The target was a protein from Chloroflexota containing the N-terminal domain of a PadR transcription regulator. Its site was a largely hydrophobic surface formed by several helices and a glycine-rich loop, bordered by polar and acidic side chains.

Target sequence: MAWLAAGGPSYMNPFVGLVLSKGGGLLPLYVLHLLWRKPRFGNDIMRELEQRSNGTWASNPGAIYPLLRLLERNGLLRGEWEDADRRTRRIYHLTEQGRQEYLQLKEMMKPGLEEALGVLRELYDELYEKA

The starting design was a helical minibinder of 66 residues: MTEMEKMAQKVLEELTEENKDQLLKEADELYERLDKEIKDPKEKHRVNLQYRGLAFVITTKPILEQ

Here is the predicted structure of the unmutated complex.
Amino acid sequence: MAWLAAGGPSYMNPFVGLVLSKGGGLLPLYVLHLLWRKPRFGNDIMRELEQRSNGTWASNPGAIYPLLRLLERNGLLRGEWEDADRRTRRIYHLTEQGRQEYLQLKEMMKPGLEEALGVLRELYDELYEKA
Amino acid sequence: MTEMEKMAQKVLEELTEENKDQLLKEADELYERLDKEIKDPKEKHRVNLQYRGLAFVITTKPILEQ
Repeated sequence: MAWLAAGGPSYMNPFVGLVLSKGGGLLPLYVLHLLWRKPRFGNDIMRELEQRSNGTWASNPGAIYPLLRLLERNGLLRGEWEDADRRTRRIYHLTEQGRQEYLQLKEMMKPGLEEALGVLRELYDELYEKA
Repeated sequence: MTEMEKMAQKVLEELTEENKDQLLKEADELYERLDKEIKDPKEKHRVNLQYRGLAFVITTKPILEQ
């Protein structure tokens, strides 16, 4: 998003800019959110990401599955094969450590997101004033 | 800007797969110093959250960039 890159500290809190940037905190946070709600297969995670974004977060197996493996290696997820013999689908569970990381990321992001939403709402109302 | 905000800006501008370990080390050292200096529990908590979020992004962002 160009305004995040151009904005930097002069326009908003750098933590908001960082988490809204490409590959920043929002995408991994949403992955953790999906698993907070229930265990999911990797392809379910990819489908939800695509639906949420209307294609803007293009689900890319080349990036998402490495992310899932990274999160699992670091203890935030636990995966297991649906069928150990065929190994066709891997279901992921959020661990207790992953739950705590999710809650911490949410808490960190909330004030900055609230600020950004407020600015956007005010701009929208000004530009598209209601009769 | 605070020192944690300056570190976040540096990460936003400079993070690559090649320098992520160095940036993580810089964030670790910054956090350790601030945690020793800050006495207010609310500020310690805020800085801890900022540090954990920053470390998480340093680790995950390079994999997600295409």

The binder's first helix lay against target Pro14, Phe15 and Leu18, while its third ran from target Glu107 toward Gly23 and Leu67. Each variant introduced mutations into the best binder so far, the running best, and was compared with it. All structures, and all gains, losses and neutral outcomes, were computed rather than measured.

The first variant was Met1Ala + Ala8Ser + Gln50Lys + Gly53Asp. Binder Met1 had touched target Pro14, Gln50 had met target Phe15, and Ala8 had contacted both, while Gly53 had grazed target Leu105 and Met108. The predicted effect was strongly negative, and no reliable complex emerged. Placing aspartate among hydrophobic side chains may have been costly, although its contribution was not isolated.

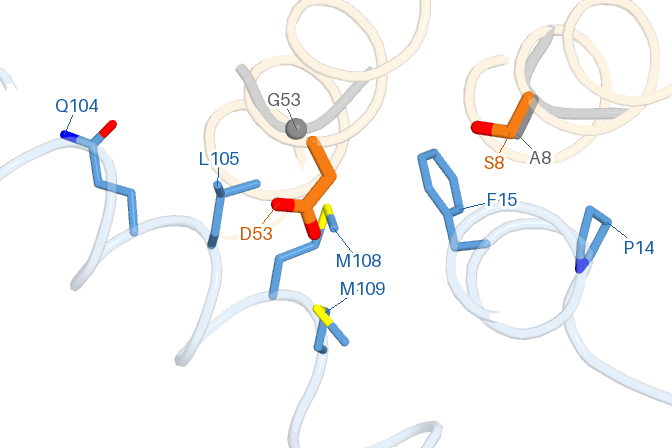
Gly53Asp and Ala8Ser overlaid on the earlier pose near target Pro14, Phe15, Leu105 and Met108, with old side chains gray, new ones orange and target residues blue. Only one of the repeated predictions is pictured each time, with dashes for its possible hydrogen bonds; the discussion ignores those that don't recur across predictions.

In Met1Ile + Met4Arg + Leu54Met + Leu64Asn, the original methionines had covered target Pro14 and Phe15. Binder Leu54 had brushed target Phe15 and Leu18, and Leu64 had nestled among target Gly23, Leu27, Pro28 and Leu67. This set had a large negative predicted effect and left the binder's placement uncertain. Polar groups at positions 4 and 64 probably suited their nonpolar surroundings poorly.

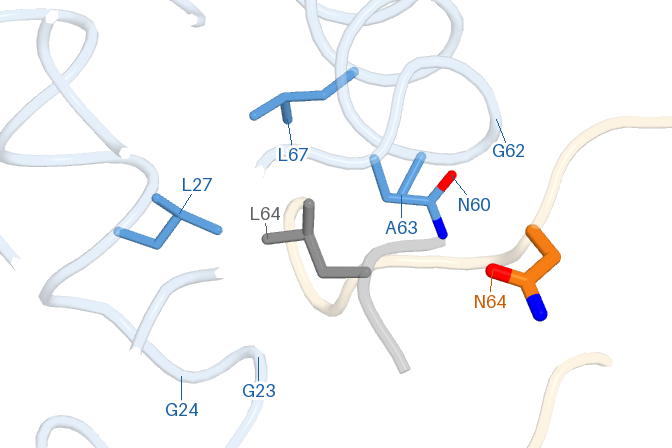
Leu64Asn overlaid on the earlier pose, beside target Gly23, Leu27 and Leu67.

Leu64Val alone shortened that same leucine, near the end of the third helix. The predicted effect was sharply negative, with no dependable binding mode. Valine is hydrophobic but has less reach and favors helices less, and this interface apparently had little support to spare.

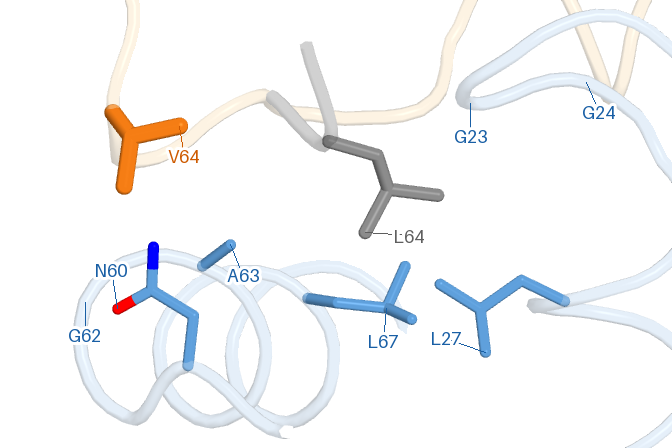
Leu64Val superimposed on the earlier pose, near target Gly23, Leu27 and Leu67.

Phe56Val removed a ring in the middle of the third helix that had rested against target Pro28, Leu71, Glu101 and Leu105. Its predicted effect was strongly negative, and the complex could not be modelled with confidence. Valine was probably too small to span these target helices.

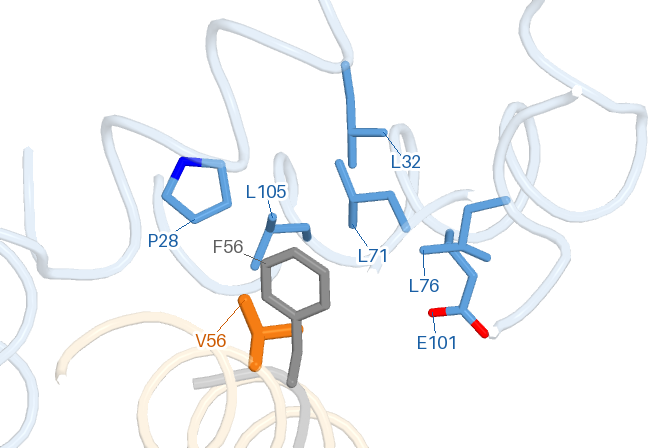
Phe56Val among target Pro28, Leu71, Glu101 and Leu105.

Met4Asp + Leu49Gln + Gln50Glu + Leu64Val changed the binder's Met4 and Gln50 beside target Phe15, its Leu49 against target Gln104 and Glu107, and its Leu64 by target Leu67. A large negative effect was predicted, without a trustworthy structure. Leu64Val had sufficed for such a loss, so little could be learned about the other mutations.

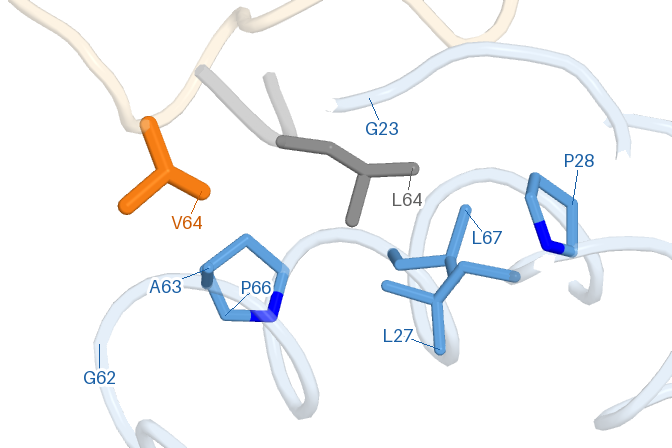
Leu64Val overlaid on the earlier pose, facing target Leu27, Pro28 and Leu67.

Met4Leu + Gln50His + Arg52Gly + Leu64Met revisited positions 4, 50 and 64 and also replaced binder Arg52, which had leaned on target Gln104. The predicted effect was strongly negative, leaving no reliable contacts to inspect. Glycine may have destabilized the third helix, or flexible methionine may have substituted poorly for leucine.

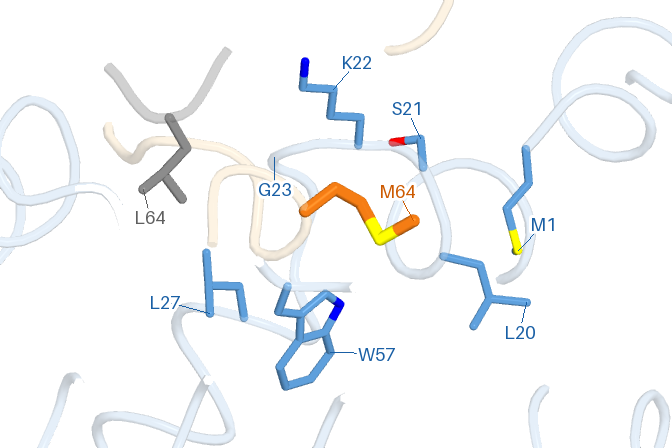
Leu64Met superimposed on the earlier pose, with target Lys22, Gly23 and Leu27.

Glu5Tyr + Leu12Thr + Phe56Met + Lys61Glu involved both contacting helices. Binder Glu5 had hydrogen-bonded to target Asn13, and Lys61 to the backbone of target Lys22. Binder Leu12 had touched target Gly17 and Leu18, while Phe56 lay by target Pro28 and Leu105. The predicted effect was heavily negative, and the docking was uncertain. Losing the ring was a plausible cause, as with Phe56Val, but lost hydrogen bonds could also have mattered.

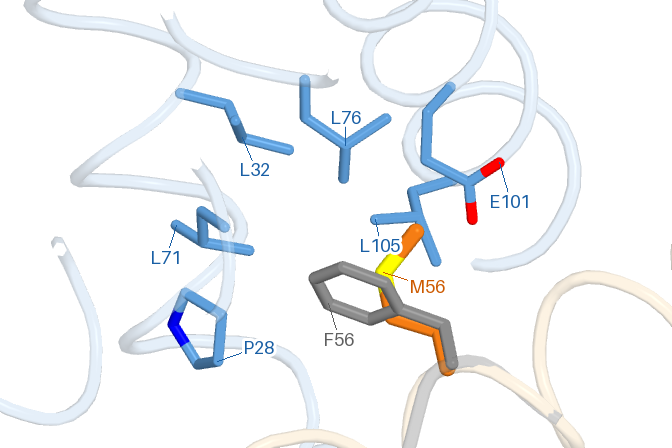
Phe56Met overlaid on the earlier pose, among target Pro28, Leu71 and Leu105.

Next came Leu12Gln + His45Arg + Ile63Val + Glu65Asn. Binder Leu12 had met target Gly17 and Leu18, His45 had hydrogen-bonded to target Glu107, Ile63 had covered target Pro66 and Leu70, and Glu65 had skimmed target Lys22. The predicted effect was about neutral, so the starting design remained the running best. Arg45 formed a salt bridge with target Glu107, Val63 added target Leu67, and Gln12 retained target Leu18, but binder Met1 and Gln9 left target Pro14. Gains and losses may have cancelled.

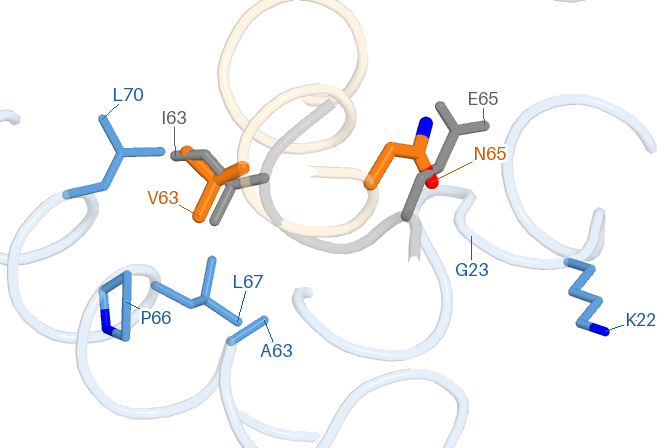
Ile63Val and Glu65Asn near target Lys22, Gly23, Pro66 and Leu70.

Gly53Phe placed a ring where the third helix had only grazed target Leu105 and Met108. The predicted effect was positive, and this variant became the running best. Phe53 reached target Phe15, Leu18, Val19, Met108 and Met109. It probably filled a hydrophobic hollow that glycine had left empty, a reading consistent with the loss in the variant containing Gly53Asp.

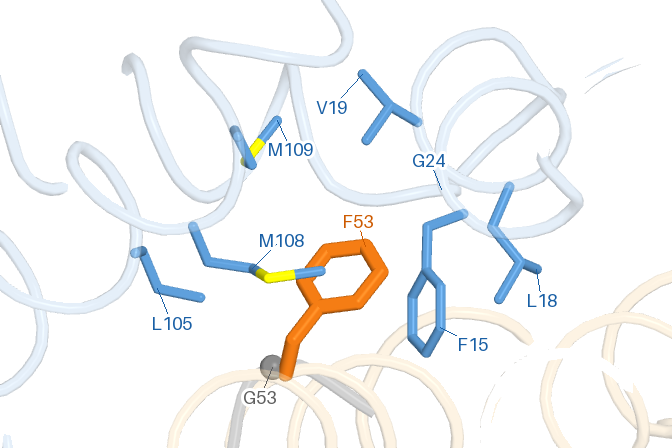
Gly53Phe among target Phe15, Leu18, Val19, Met108 and Met109.

Leu12Ser + Arg52Lys + Val57Tyr + Leu64Thr was built on that design. There, binder Arg52 had formed a salt bridge with target Glu101 and a hydrogen bond to target Gln104, Val57 had touched target Gly24, and both leucines had kept their original partners. The predicted effect was strongly negative, with no convincing complex. Tyrosine may have crowded the target's glycine-rich loop, while serine and threonine offered less hydrophobic surface.

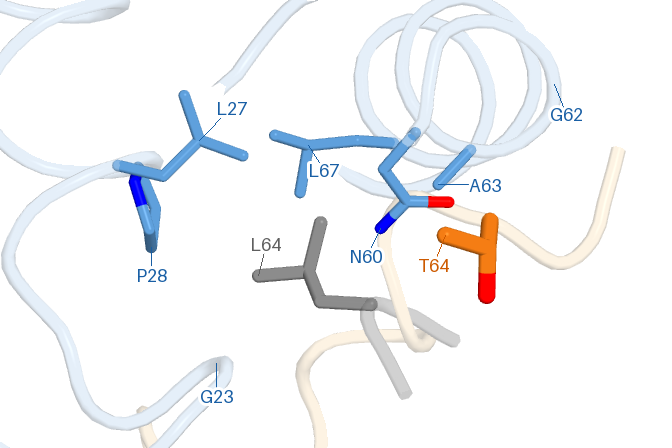
Leu64Thr overlaid on the earlier pose, beside target Gly23, Leu27, Pro28 and Leu67.

In Glu5Met + Leu54Asn + Glu65Phe + Gln66Asp, the original Glu5 had engaged target Asn13, Pro14 and Phe15, and Leu54 had rested on target Phe15. The binder's last two residues had made only glancing contact near target Lys22. The set produced a large negative predicted effect and an unresolved placement. Disturbed packing around target Phe15 was one possible explanation.

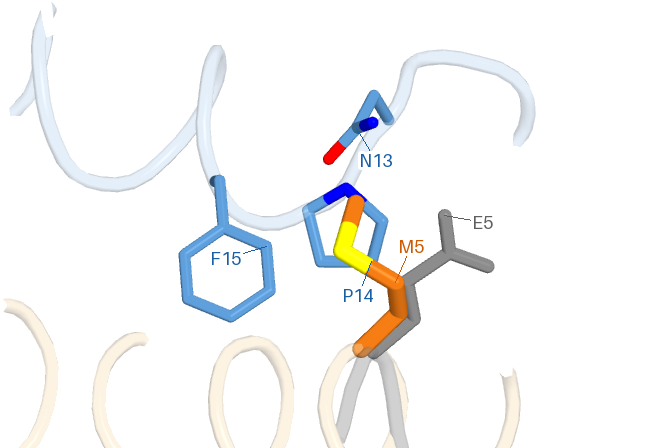
Glu5Met superimposed on the earlier pose, near target Asn13, Pro14 and Phe15.

Glu17Leu + Asn48Phe + Thr59Gln + Ile63Val changed binder positions 17 and 48, which lacked persistent target contacts, along with Thr59 against target Leu70 and Ile63 against target Pro66 and Leu70. A positive effect was predicted, and all four mutations entered the running best. Phe48 lay against target Gln104, Gln59 hydrogen-bonded to target Asn74, Val63 kept target Pro66, and Leu17 stayed outside the interface. The larger side chains at 48 and 59 may have helped by reaching the site's rim, although neither was tested alone.

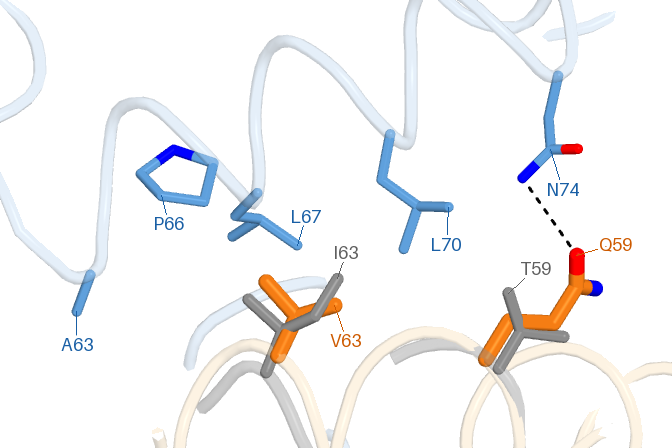
Ile63Val and Thr59Gln beside target Pro66, Leu70 and Asn74.

Leu49Ile + Leu54Met + Lys61Met + Leu64Glu ran along the third helix. Binder Leu49 had contacted target Gln104, Glu107 and Met108, and Leu54 target Phe15. Binder Lys61 had held the target loop from Lys22 to Gly24, with Leu64 in its hydrophobic niche nearby. The predicted effect was sharply negative, and no secure binding mode was found. Burying a charge at position 64 was a likely liability.

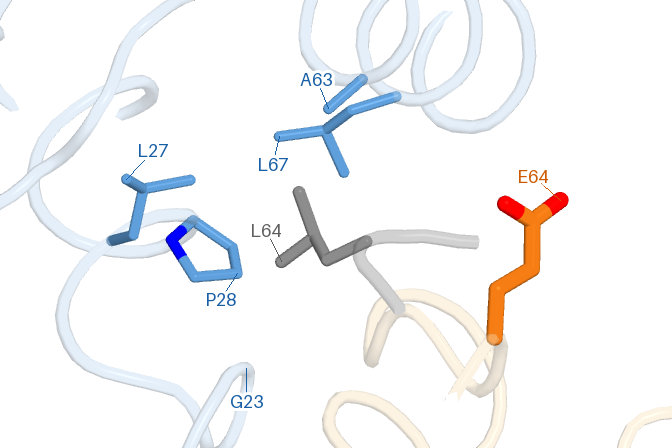
Leu64Glu overlaid on the earlier pose, among target Gly23, Leu27, Pro28 and Leu67.

Leu64Val was then made alone in the running best, where the leucine still touched target Gly23, Leu27, Pro28 and Leu67. This time the predicted effect was roughly neutral, and leucine was retained. Valine kept only target Gly23 and Leu67, while binder Phe56, Val63 and Glu65 picked up target Leu76, Leu70 and Lys22, respectively. The mutations adopted since its first test probably supplied enough support to absorb the loss, illustrating how a mutation's cost can depend on its background.

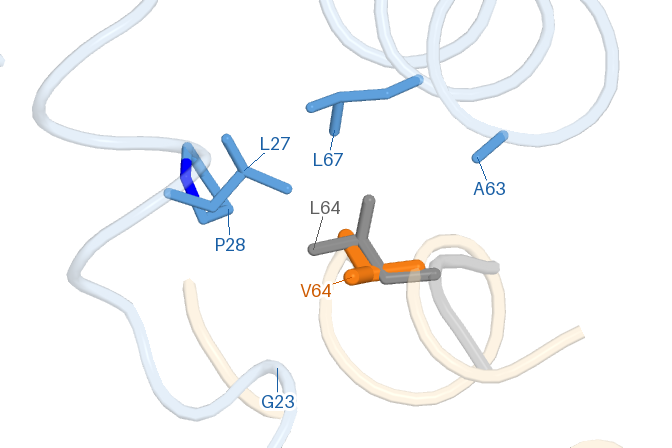
Leu64Val with target Gly23, Leu27, Pro28 and Leu67.

Met1Ser + Gln9Arg + Phe48Val + Leu54Arg followed. Binder Gln9 and, more faintly, Met1 had touched target Pro14, while Phe48 had met target Gln104 and Leu54 target Phe15. The predicted effect was strongly negative, with no reliable structure. Arginine may have been a poor neighbor for target Phe15, and removing the Phe48 ring may have added to the cost.

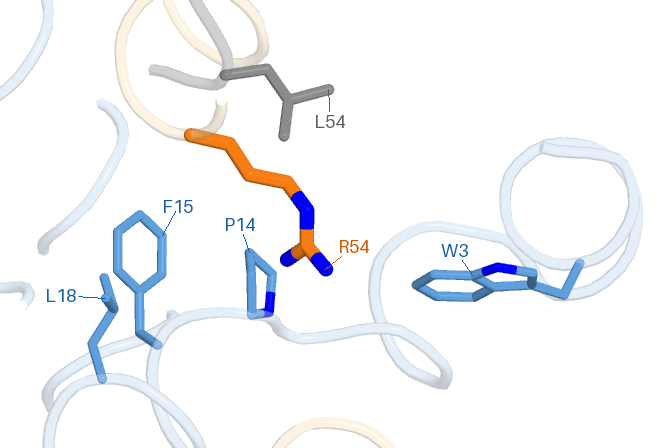
Leu54Arg near target Trp3, Pro14, Phe15 and Leu18.

Gln9Asp + His45Tyr + Leu54Trp + Glu65Gly replaced residues that had contacted target Pro14, Glu107, Phe15 and, marginally, Lys22, in that order. A large negative effect was predicted, and the binder's position was again uncertain. Tryptophan may have been too bulky, but no contacts were available to establish a cause.

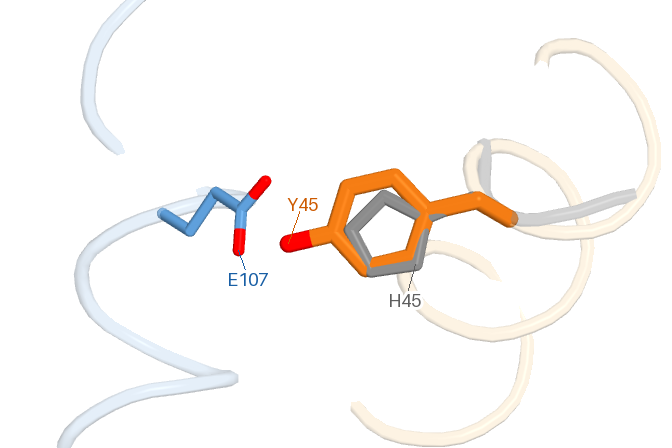
His45Tyr superimposed on the earlier pose, beside target Glu107.

In Leu15Asn + Asp35Ser + His45Arg + Val57Ala, binder Leu15 and Asp35 had lacked lasting target contacts, His45 had hydrogen-bonded to target Glu107, and Val57 had touched target Gly24. The predicted effect was positive, and the set was carried forward. Arg45 formed a salt bridge with target Glu107, Ala57 stayed against target Gly24, and positions 15 and 35 remained off the interface. Binder Thr60 and the backbone of Lys61 gained hydrogen bonds to the backbone of target Gly23, while the bond to target Lys22 disappeared. The smaller alanine may have let the helix settle against this loop. Arg45 had also appeared in a neutral variant, so its salt bridge could not be assumed to explain the gain.

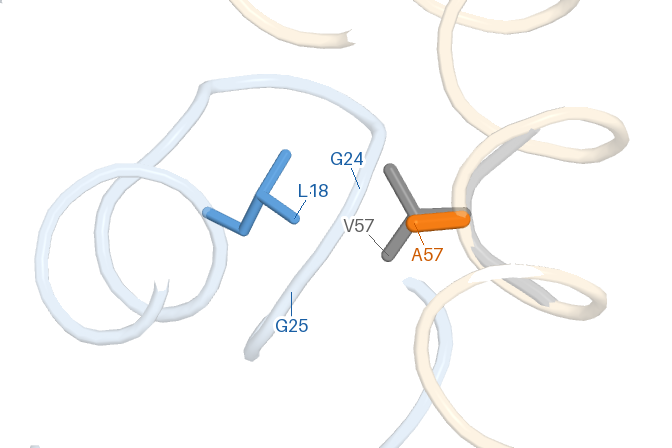
Val57Ala near target Leu18, Gly24 and Gly25.

The overall best design therefore carried Leu15Asn + Glu17Leu + Asp35Ser + His45Arg + Asn48Phe + Gly53Phe + Val57Ala + Thr59Gln + Ile63Val. Relative to the start, their combined predicted effect was strongly positive, and the interface was modelled with confidence.

Final sequence: MTEMEKMAQKVLEENTLENKDQLLKEADELYERLSKEIKDPKEKRRVFLQYRFLAFAIQTKPVLEQ

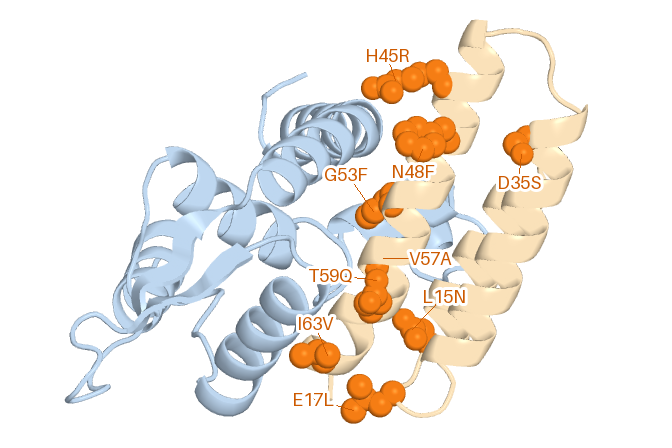
The whole final complex, with the target pale blue, the binder pale orange and side chains that differ from the start shown as orange spheres.

The predictions favored a binder with a hydrophobic third helix at the center of the interface. Single mutations supported Phe53 between target Phe15 and Met108, Phe56 against target Pro28 and Leu105, and Leu64 beside target Leu27 and Leu67, where valine was tolerated only in an improved background. Binder Met4, Glu5, Ala8 and Leu12 covered the target patch from Pro14 to Leu18. On the weaker evidence of combined mutations, the predictions also favored arginine at 45 opposite target Glu107, a ring at 48 beside target Gln104, an amide at 59 reaching target Asn74, and a small residue at 57 against the glycine-rich loop. Binder Arg52 supplied a further positive charge opposite target Glu101. The predictions disfavored shrinking Phe56 and, less certainly, replacing Leu54 or putting polar or charged side chains at binder positions 4, 53 and 64.